Side-chain requirements for an antibody interface with a bacterial VOC domain-containing protein

A surface that mixes acidic and nonpolar side chains poses a double problem for a binder. Its hydrophobic groups favor burial, whereas its carboxylates are costly to remove from water unless they receive hydrogen bonds or a countercharge in return. The site examined here, a helix and its neighboring residues on a bacterial VOC domain-containing protein, presented this problem to an antibody Fv. All structures and effects on binding were computed with a model rather than measured.

Target sequence: MRENSVINLHASDLRTFIPSRDFVLSRDFYSALGCELEWSDDNLALFNLAGSRFYLQRYYVKEWAENSMLHISVQDAANCFTDITGLIESGRFPSVRVAPPKRESYGALVTYVWDPSGVLLHLTQWDEG

Starting Fv: VH: QVQLQESGPGLVKPSETLSLTCTVSGFSVSKMLLHWVRQAPGKGLEWLGVIYNEEYKKYNTPFTSRLTISVDTSKNQFSLKLSSVTAADTAVYYCARLTSLLGSHWGQGTLVTVSS VL: EIVLTQSPDFQSVTPKEKVTITCRASQSVSNYLHWYQQKPDQSPKLLIKHASQSLSGIPSRFSGSGSGTDFTLTINSLEAEDAATYYCQQYSSAPVTFGQGTKLEIK

The two are predicted to dock like this:
């Protein structure tokens, strides 16, 4: 009997909300990462990265932001690390942090980035084959 | 605004250890991807290695057994040590930011001569 | 390791001529390539960043082009002060590598 255990939302899209402590700074950060800004007002921005959309919002709760994560599959995690260190060195994003590429046991090389609000990005290069 | 300054002895005896310091002002060494490069007289540029904190270091293959690069956050400095030097290690040594999206930034360089 | 091969190694040039220096990468570096000018007893001076981007304080006669594996530094209307050695540098991946250099002399 299906009707008591599973419902159907008839969904056509799913988007996450990324919190921001400083909305303008975070919007600039995601633009600098190469995310396409599709639309924005004073409190909300819609970004596209590789065909996936997400919102950036002018809402911040520390515990929520620091427990939020995004997975981003990338072609070369080491190049991402170099690019992010270069972005930090520009001085535009003083609160952004990056860790060197780390080999993970689940078969990936990952560069970890903390956005201006403490949201964790996994820039993940999957092993081939 | 960001300044890099190499320092160390200009003369090192063969078989001894070459030691250099790169002093950074205007930016924290804890957030900097710092490279060392050298240039022998009349020769091209040779990359030695890179450091990002003590957790991430890479050395050019010919130097992996002799080269140590380190960072001291309390002094805002990077260090380079090259052991067992010969005359072939005579060069101008540079510390540099080579991969920033704003471009590159080089120290003035310091000549180290390996001679008895 | 990404090898950068410059051409020519050496060129004797007349003032006001157009000079072209090429840099070929052994694999794609996208546009992660810098061009440097180095005069005797000086550190390298950045001329062009990120393949083609100009810099404040660099004369407009210097321009860069290319992406991927083939890059060009162009000096339109050479001046005597441009006698120097020129290097390309990639920063797409570690280790960072440099071209072997191109020495320009004035005839």
């Amino acid at each position: 009997m299906r009707e008591n255990s599973v419902i159907n939302l008839h969904a056509s899209d799913l988007r996450t909300f990324i919190p921001s402590r400083d909305f303008v700074l975070s919007r600039d950060f995601y633009s600098a990462l190469g995310c396409e800004l599709e639309w924005s007002d004073d409190n909300l921005a819609l970004f596209n990265l590789a065909g996936s959309r997400f919102y950036l919002q002018r809402y911040y709760v520390k515990e929520w932001a620091e427990n939020s994560m995004l997975h981003i599959s990338v072609q070369d995690a080491a190049n991402c690390f170099t690019d992010i260190t270069g972005l930090i060195e520009s001085g535009r994003f003083p609160s952004v942090r990056v860790a060197p590429p780390k080999r993970e046991s689940y078969g990936a090389l990952v560069t970890y980035v903390w956005d201006p609000s403490g949201v964790l990005l996994h820039l993940t290069q999957w092993d081939e084959g | 605004q960001v300044q890099l300054q190499e320092s160390g002895p200009g003369l090192v005896k063969p078989s001894e250890t070459l030691s250099l310091t790169c002093t950074v002002s205007g930016f924290s060494v804890s957030k900097m991807l710092l490279h060392w490069v050298r240039q022998a007289p009349g020769k091209g540029l040779e990359w030695l290695g890179v450091i990002y904190n003590e957790e991430y270091k890479k050395y050019n293959t010919p130097f992996t057994s002799r080269l140590t690069i380190s960072v001291d956050t309390s002094k805002n400095q990077f260090s380079l040590k090259l052991s067992s030097v010969t005359a072939a290690d005579t060069a101008v040594y540079y510390c540099a930011r080579l991969t920033s999206l704003l471009g590159s930034h080089w120290g003035q360089g310091t000549l180290v001569t390996v001679s008895s | 390791e990404i090898v950068l091969t410059q051409s020519p190694d050496f060129q004797s040039v007349t003032p006001k001529e157009k000079v072209t220096i090429t840099c070929r990468a052994s694999q794609s570096v996208s546009n992660y390539l810098h061009w440097y000018q180095q005069k005797p007893d000086q550190s390298p001076k950045l001329l062009i960043k990120h393949a083609s981007q100009s810099l404040s304080g660099i004369p407009s006669r210097f321009s860069g082009s290319g992406s991927g594996t083939d890059f060009t530094l162009t000096i339109n209307s050479l001046e005597a002060e441009d006698a120097a050695t020129y290097y390309c540098q990639q920063y797409s991946s570690a280790p960072v590598t440099f071209g072997q250099g191109t020495k320009l002399e004035i005839k």

Binder residues carry the prefix H: (heavy chain) or L: (light chain), and target residues carry none. Numbering is sequential along each chain and follows no antibody scheme. In the starting model, H:L33, H:Y52 and H:Y56 gathered around F81, H:F27 and H:K31 lay against I88, H:R97 formed a salt bridge with E89, and L:Y32 hydrogen-bonded to D83. Each mutant was compared with the reference, the best design up to that point, which was initially the starting Fv.

1. Given H:M32R + L:Y32R, the binder was predicted to bind the target worse. H:M32 had only grazed E89, whereas H:R32 packed against it and formed a salt bridge. L:R32 replaced the tyrosine's hydrogen bond and packing at D83 with an ion pair. However, H:F27 lost its contacts with I88 and E89, and H:K31 left I88. The lost packing may have outweighed the charge pairing, although the effects of the two mutations could not be separated.

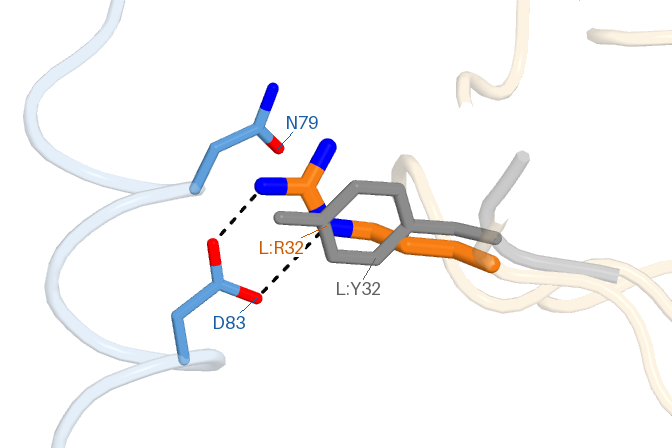
L:Y32R beside N79 and D83, with the old side chain in gray, the new one in orange and target residues in blue. Only one of the repeated predictions is pictured each time, with dashes for its possible hydrogen bonds; the description keeps to bonds found in a majority of the models.

2. The computed outcome of H:F27M + H:R97K was a severe destabilization of the complex. In the reference, H:F27 covered I88 and E89, while H:R97 engaged both the carboxylate and the backbone of E89. The mutant could not be placed reliably on the target. Lysine retains the charge but lacks arginine's broad array of hydrogen-bond donors, a possible cause that this pair did not isolate.

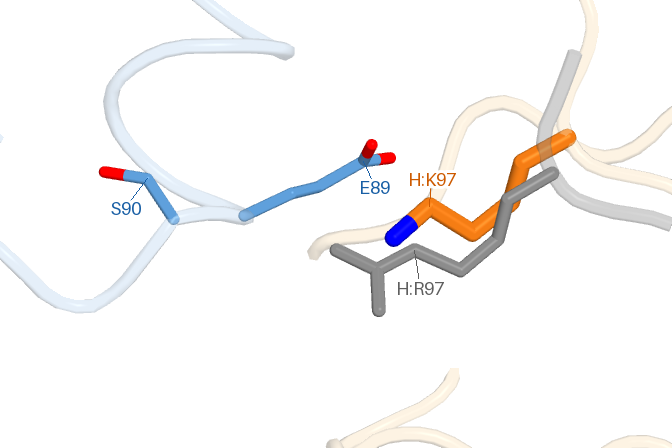
H:R97K with target residues E89 and S90.

3. In the H:F27N mutant, the modelled interaction with the target was strengthened. This CDR-H1 position exchanged aromatic packing against I88 and E89 for a hydrogen bond to the E89 backbone, suggesting that a small amide suited the exposed end of the helix. Elsewhere, H:Y52 moved from P100 to V98 and H:L102 reached E89, while the hydrogen bonds from H:K31 to P94 and from H:L33 to E89 disappeared. This mutant became the reference.

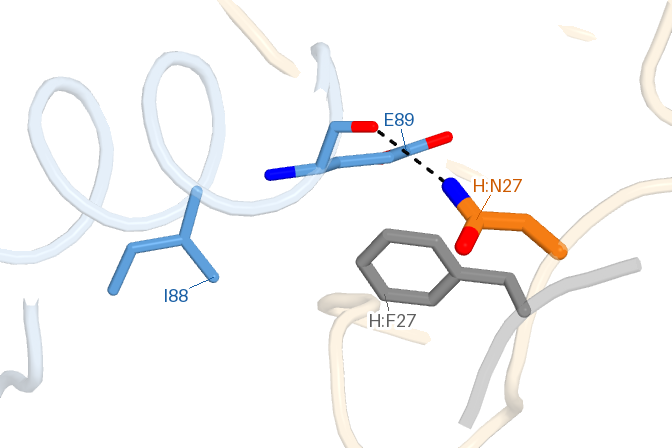
H:F27N with target residues I88 and E89.

4. The complex with the H:Y56Q mutant was predicted to be far less tight than that of the reference. H:Y56, in CDR-H2, had rested against F81, P100 and P101, and no dependable binding mode emerged with glutamine. Aromatic rings pack well against phenylalanine and proline, and a flexible amide probably could not supply an equivalent surface.

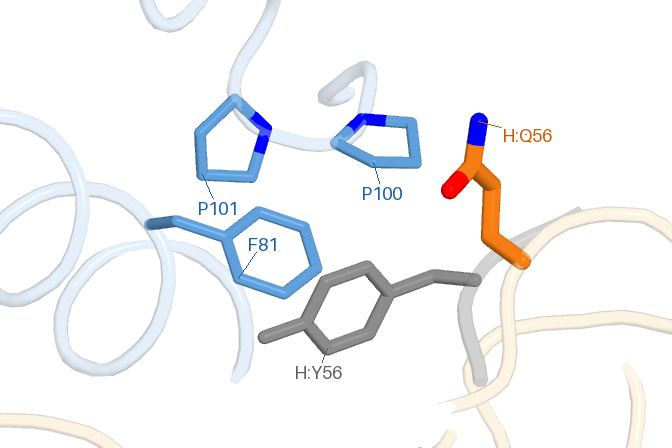
H:Y56Q laid onto the reference pose, near F81, P100 and P101.

5. With H:Y56L + H:L101I, the binder was expected to bind much worse. The mutations replaced the ring facing F81, P100 and P101 and reshaped the CDR-H3 residue touching L87. The position of the Fv became uncertain. The preceding mutant made the loss of tyrosine a plausible cause, though a contribution from H:L101I could not be excluded.

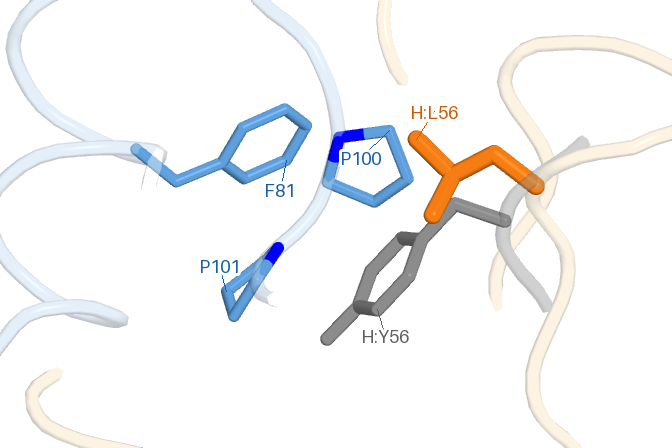
H:Y56L with target residues F81, P100 and P101.

6. H:Y56K greatly destabilized the modelled complex. Again, no trustworthy arrangement was found. The patch formed by F81, P100 and P101 offered no countercharge for an ammonium group, and a slender lysine chain presumably covered it less well than the tyrosine ring had.

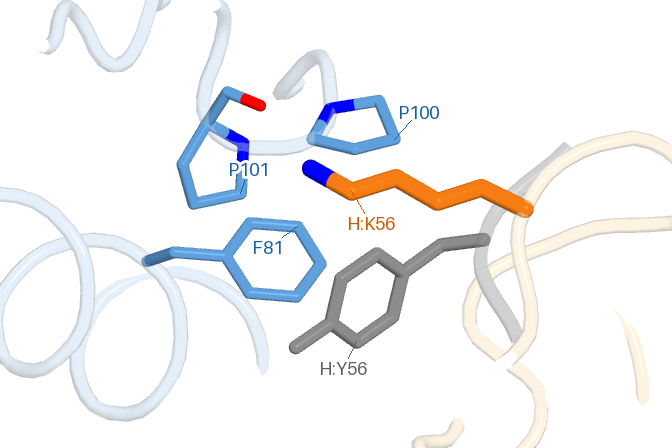
H:Y56K superimposed on the reference pose, near F81, P100 and P101.

7. In the H:K31G + H:L101I mutant, the predicted interaction was greatly weakened. H:K31 had packed against I88, whereas glycine only brushed T85 and E89. H:I101 kept the contact with L87 and added G86. Although H:L33 gained contacts and H:Y52 traded packing at T85 for a hydrogen bond to the V98 backbone, H:N27 and H:M32 both lost their hold on E89. Glycine may have loosened CDR-H1, but it was not tested alone.

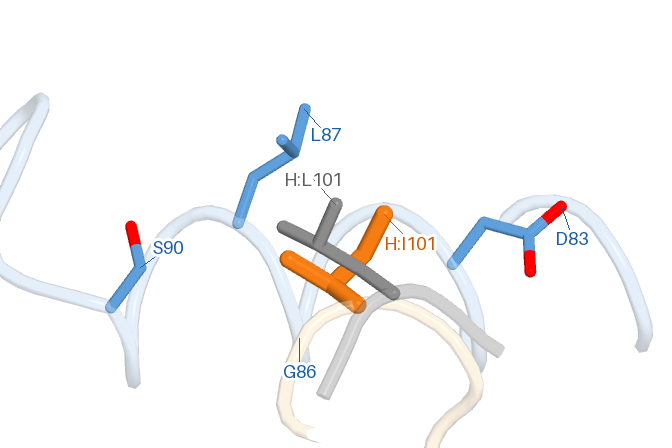
H:L101I with target residues D83, G86, L87 and S90.

8. The H:L102V mutant was computed to bind far less tightly than the reference. H:L102, in CDR-H3, had lain across E89 and S90, and the mutant yielded no credible pose. Valine is also nonpolar, but it is shorter and branches nearer the backbone, so reach or shape probably mattered here.

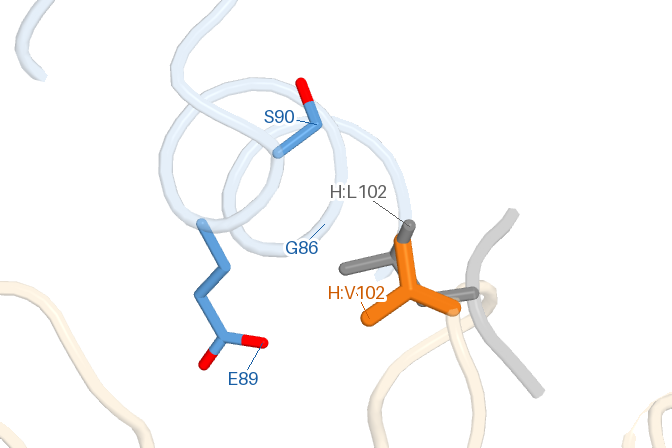
H:L102V with target residues G86, E89 and S90.

9. Given H:K31Y, the binder was predicted to bind much worse. The tyrosine settled against the target's R97, abandoning the lysine's contact with I88. As in the glycine-containing mutant, H:N27 and H:M32 disengaged from E89 and H:Y52 left T85, despite gains around F81, V98 and P100. The recurrence suggested that lysine helped to seat CDR-H1 on the end of the helix.

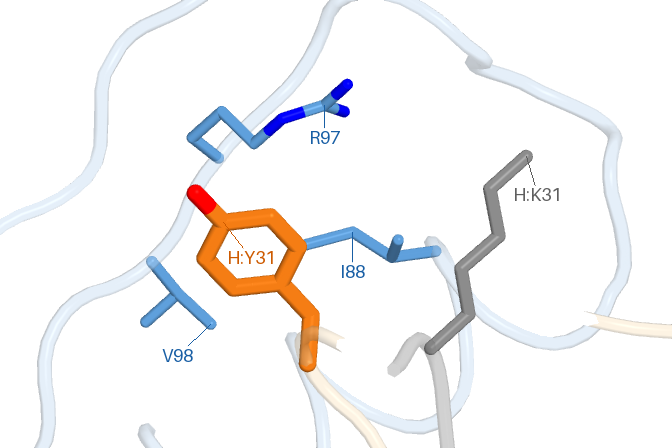
H:K31Y with target residues I88, R97 and V98.

10. The computed outcome of H:L101I + L:Y32R was a more stable complex. H:I101 extended the leucine's contact with L87 to D83 and G86. In CDR-L1, L:R32 kept the packing against N79 and engaged D83 through a salt bridge in place of the tyrosine's hydrogen bond and packing. Hydrogen bonds also formed from H:S100 to E89 and from the L:S92 backbone to N79, while L:Y91 left T82. Broader coverage of the helix and charge complementarity were both plausible contributors. Each mutation had earlier appeared in an unfavorable pair, which showed how little a pair reveals about its members. Both were carried forward into the reference.

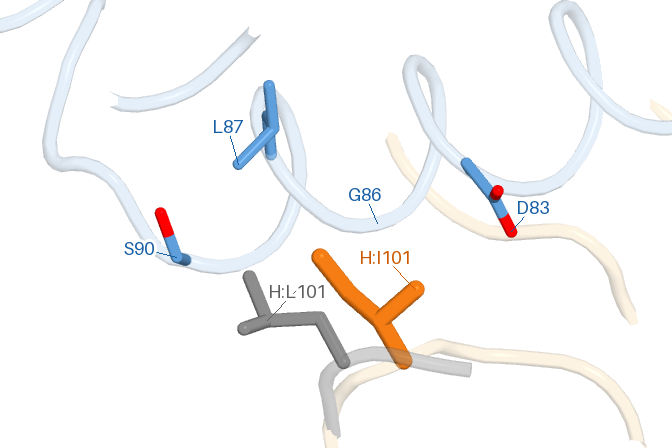
H:L101I beside D83, G86, L87 and S90 of the target.

11. In the H:Y56I + L:R32S mutant, the modelled interaction was sharply weakened. The ring against F81, P100 and P101 and the cation paired with D83 were removed together, and no reliable structure resulted. Either loss could have contributed, although the result matched those of the other replacements of H:Y56.

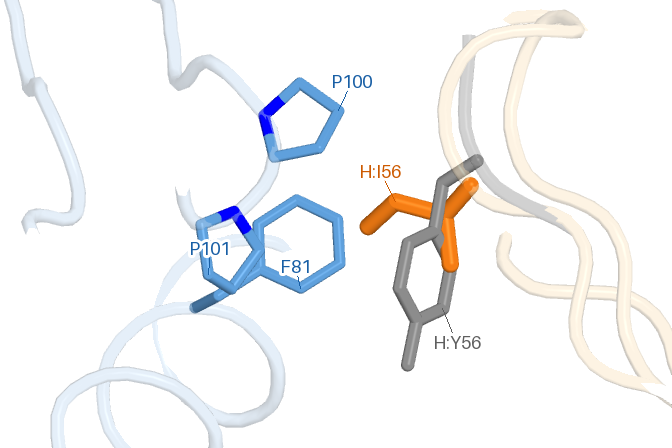
H:Y56I laid onto the reference pose, near F81, P100 and P101.

12. The complex with H:L102V, now made in the background containing H:I101 and L:R32, was predicted to be far less tight than that of the reference. Valine still touched S90 but no longer packed against E89, and the H:S100 hydrogen bond to E89 was lost as well. New contacts from H:L33 and H:Y52 apparently did not compensate. This supported the inference that the position needed the reach of leucine.

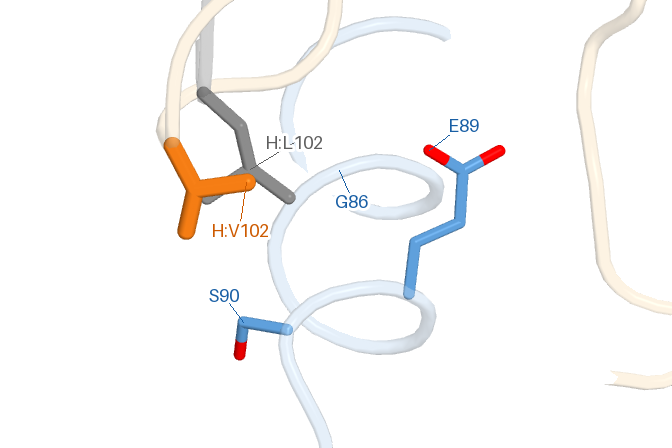
H:L102V beside G86, E89 and S90 of the target.

13. With H:Y52V, the binder was expected to bind much worse. The CDR-H2 tyrosine had spanned F81, T85 and V98, whereas valine met F81 and P100 in a shifted pose. H:L33 and H:Y56 picked up A78, while H:K31 and H:M32 lost their packing against I88 and E89, respectively. The large ring may therefore have helped to set the position of the whole Fv along the helix.

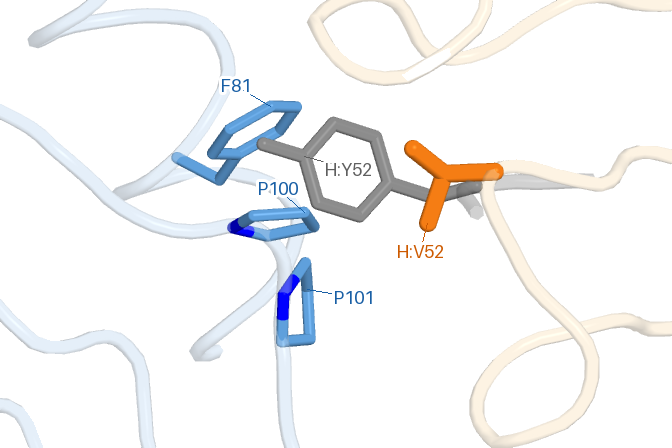
H:Y52V near F81, P100 and P101, with the reference binder laid onto the mutant's pose.

14. H:N27F + L:R32Y strongly destabilized the predicted complex. These reversions left H:L101I as the only change from the start. H:F27 packed against E89 without the asparagine's hydrogen bond to its backbone, and L:Y32 offered D83 a hydrogen bond and packing instead of a salt bridge. H:M32 also left E89, and H:Y52 exchanged T85 and V98 for P100. H:I101 alone thus did not sustain the computed gain, although the cost of each reversion remained unresolved.

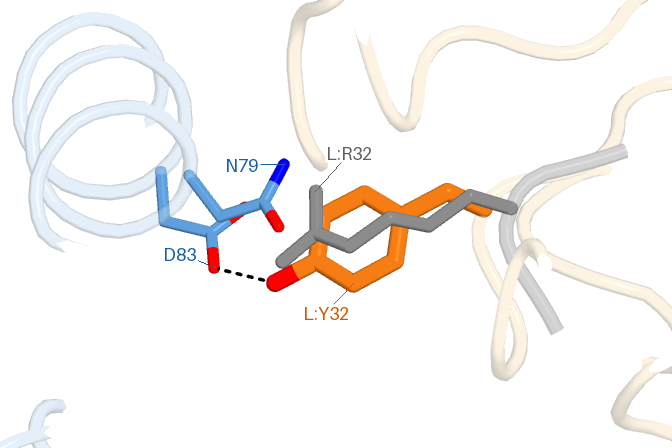
L:R32Y with target residues N79 and D83.

15. In the H:T99N mutant, the predicted interaction was essentially preserved. The CDR-H3 threonine had made only marginal contact with T82, whereas asparagine hydrogen-bonded to E89. Meanwhile H:S100 switched from E89 to D83, and the packing of H:K31 against I88 and of H:Y52 against V98 lapsed. Gains and losses appeared to cancel, and the mutation was not retained.

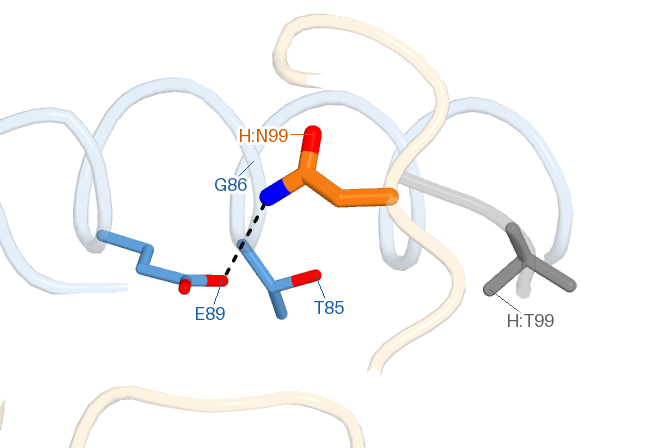
H:T99N near T85, G86 and E89, with the reference binder laid onto the mutant's pose.

16. The H:R97N + H:L102R mutant was computed to bind less tightly than the reference. H:N97 scarcely reached E89, so the salt bridge was lost, and H:R102 made no persistent target contact where leucine had covered E89 and S90. An arginine elsewhere in the loop did not restore the ion pair, suggesting that the placement of the charge mattered.

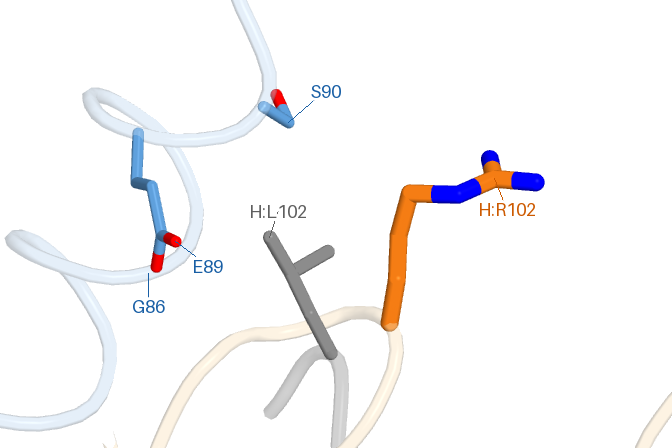
H:L102R with target residues G86, E89 and S90.

17. Given H:N27R + H:R97V, the binder was predicted to bind much worse. H:R27 preserved the hydrogen bond to the E89 backbone and added packing, but it did not take over the salt bridge, and H:V97 made only glancing contact with E89. H:Y52 also moved from V98 to P100. Leaving the carboxylate without its countercharge was the likeliest explanation, though the pair did not establish it.

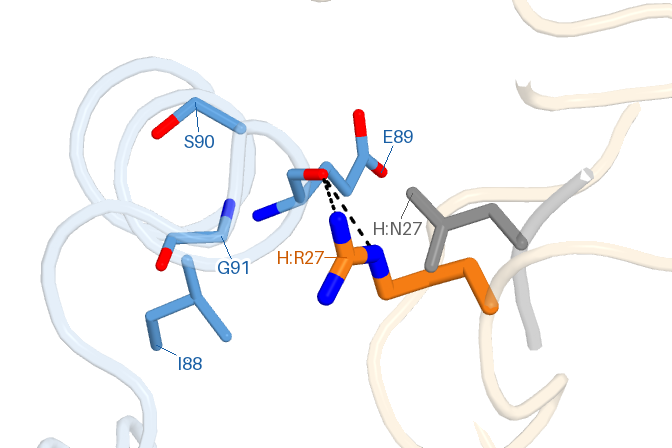
H:N27R with target residues I88, E89, S90 and G91.

The best design overall was mutant 10, which carried H:F27N + H:L101I + L:Y32R relative to the start. It was predicted to bind far better than the starting Fv, and its interface was modelled with confidence.

Final Fv: VH: QVQLQESGPGLVKPSETLSLTCTVSGNSVSKMLLHWVRQAPGKGLEWLGVIYNEEYKKYNTPFTSRLTISVDTSKNQFSLKLSSVTAADTAVYYCARLTSILGSHWGQGTLVTVSS VL: EIVLTQSPDFQSVTPKEKVTITCRASQSVSNRLHWYQQKPDQSPKLLIKHASQSLSGIPSRFSGSGSGTDFTLTINSLEAEDAATYYCQQYSSAPVTFGQGTKLEIK

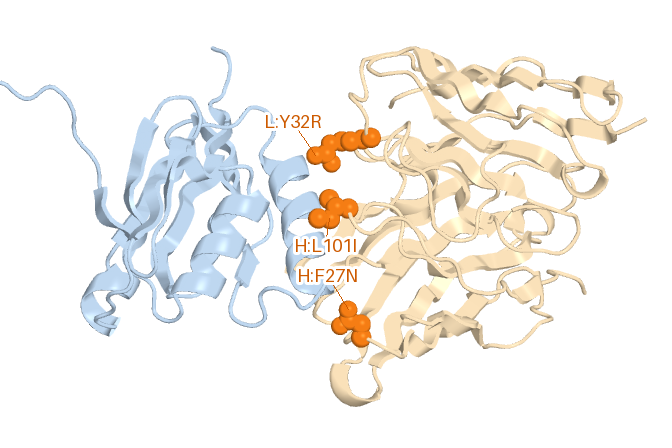
The final complex, with the target in pale blue, the binder in pale orange and the side chains that differ from the start as orange spheres.

Taken together, the predictions favored a binder that met the nonpolar and acidic parts of the site with distinct chemistry. On the nonpolar side, they favored aromatic rings, with H:Y56 against F81, P100 and P101 and H:Y52 against F81, T85 and V98, alongside H:L33, which was never varied. On the acidic side, they favored arginines placed to form salt bridges, H:R97 with E89 and L:R32 with D83, together with a small hydrogen-bond donor, H:N27, at the E89 backbone. Aliphatic packing along the helix completed the interface, with H:K31 at I88, H:L102 at E89 and S90, and H:I101 at D83, G86 and L87. The evidence for H:R97, L:R32 and H:I101 came only from paired mutations and was correspondingly less direct.

The predictions disfavored replacing either CDR-H2 tyrosine with the nonaromatic residues tried, shortening H:L102 to valine, and placing tyrosine, or possibly glycine, at H:K31. Every mutant that gave up H:R97 also fared worse, even with lysine in its place or a new arginine nearby. An added charge or hydrogen bond did not by itself ensure better predicted binding, and the favored design paired the target's carboxylates while keeping the neighboring nonpolar surface covered.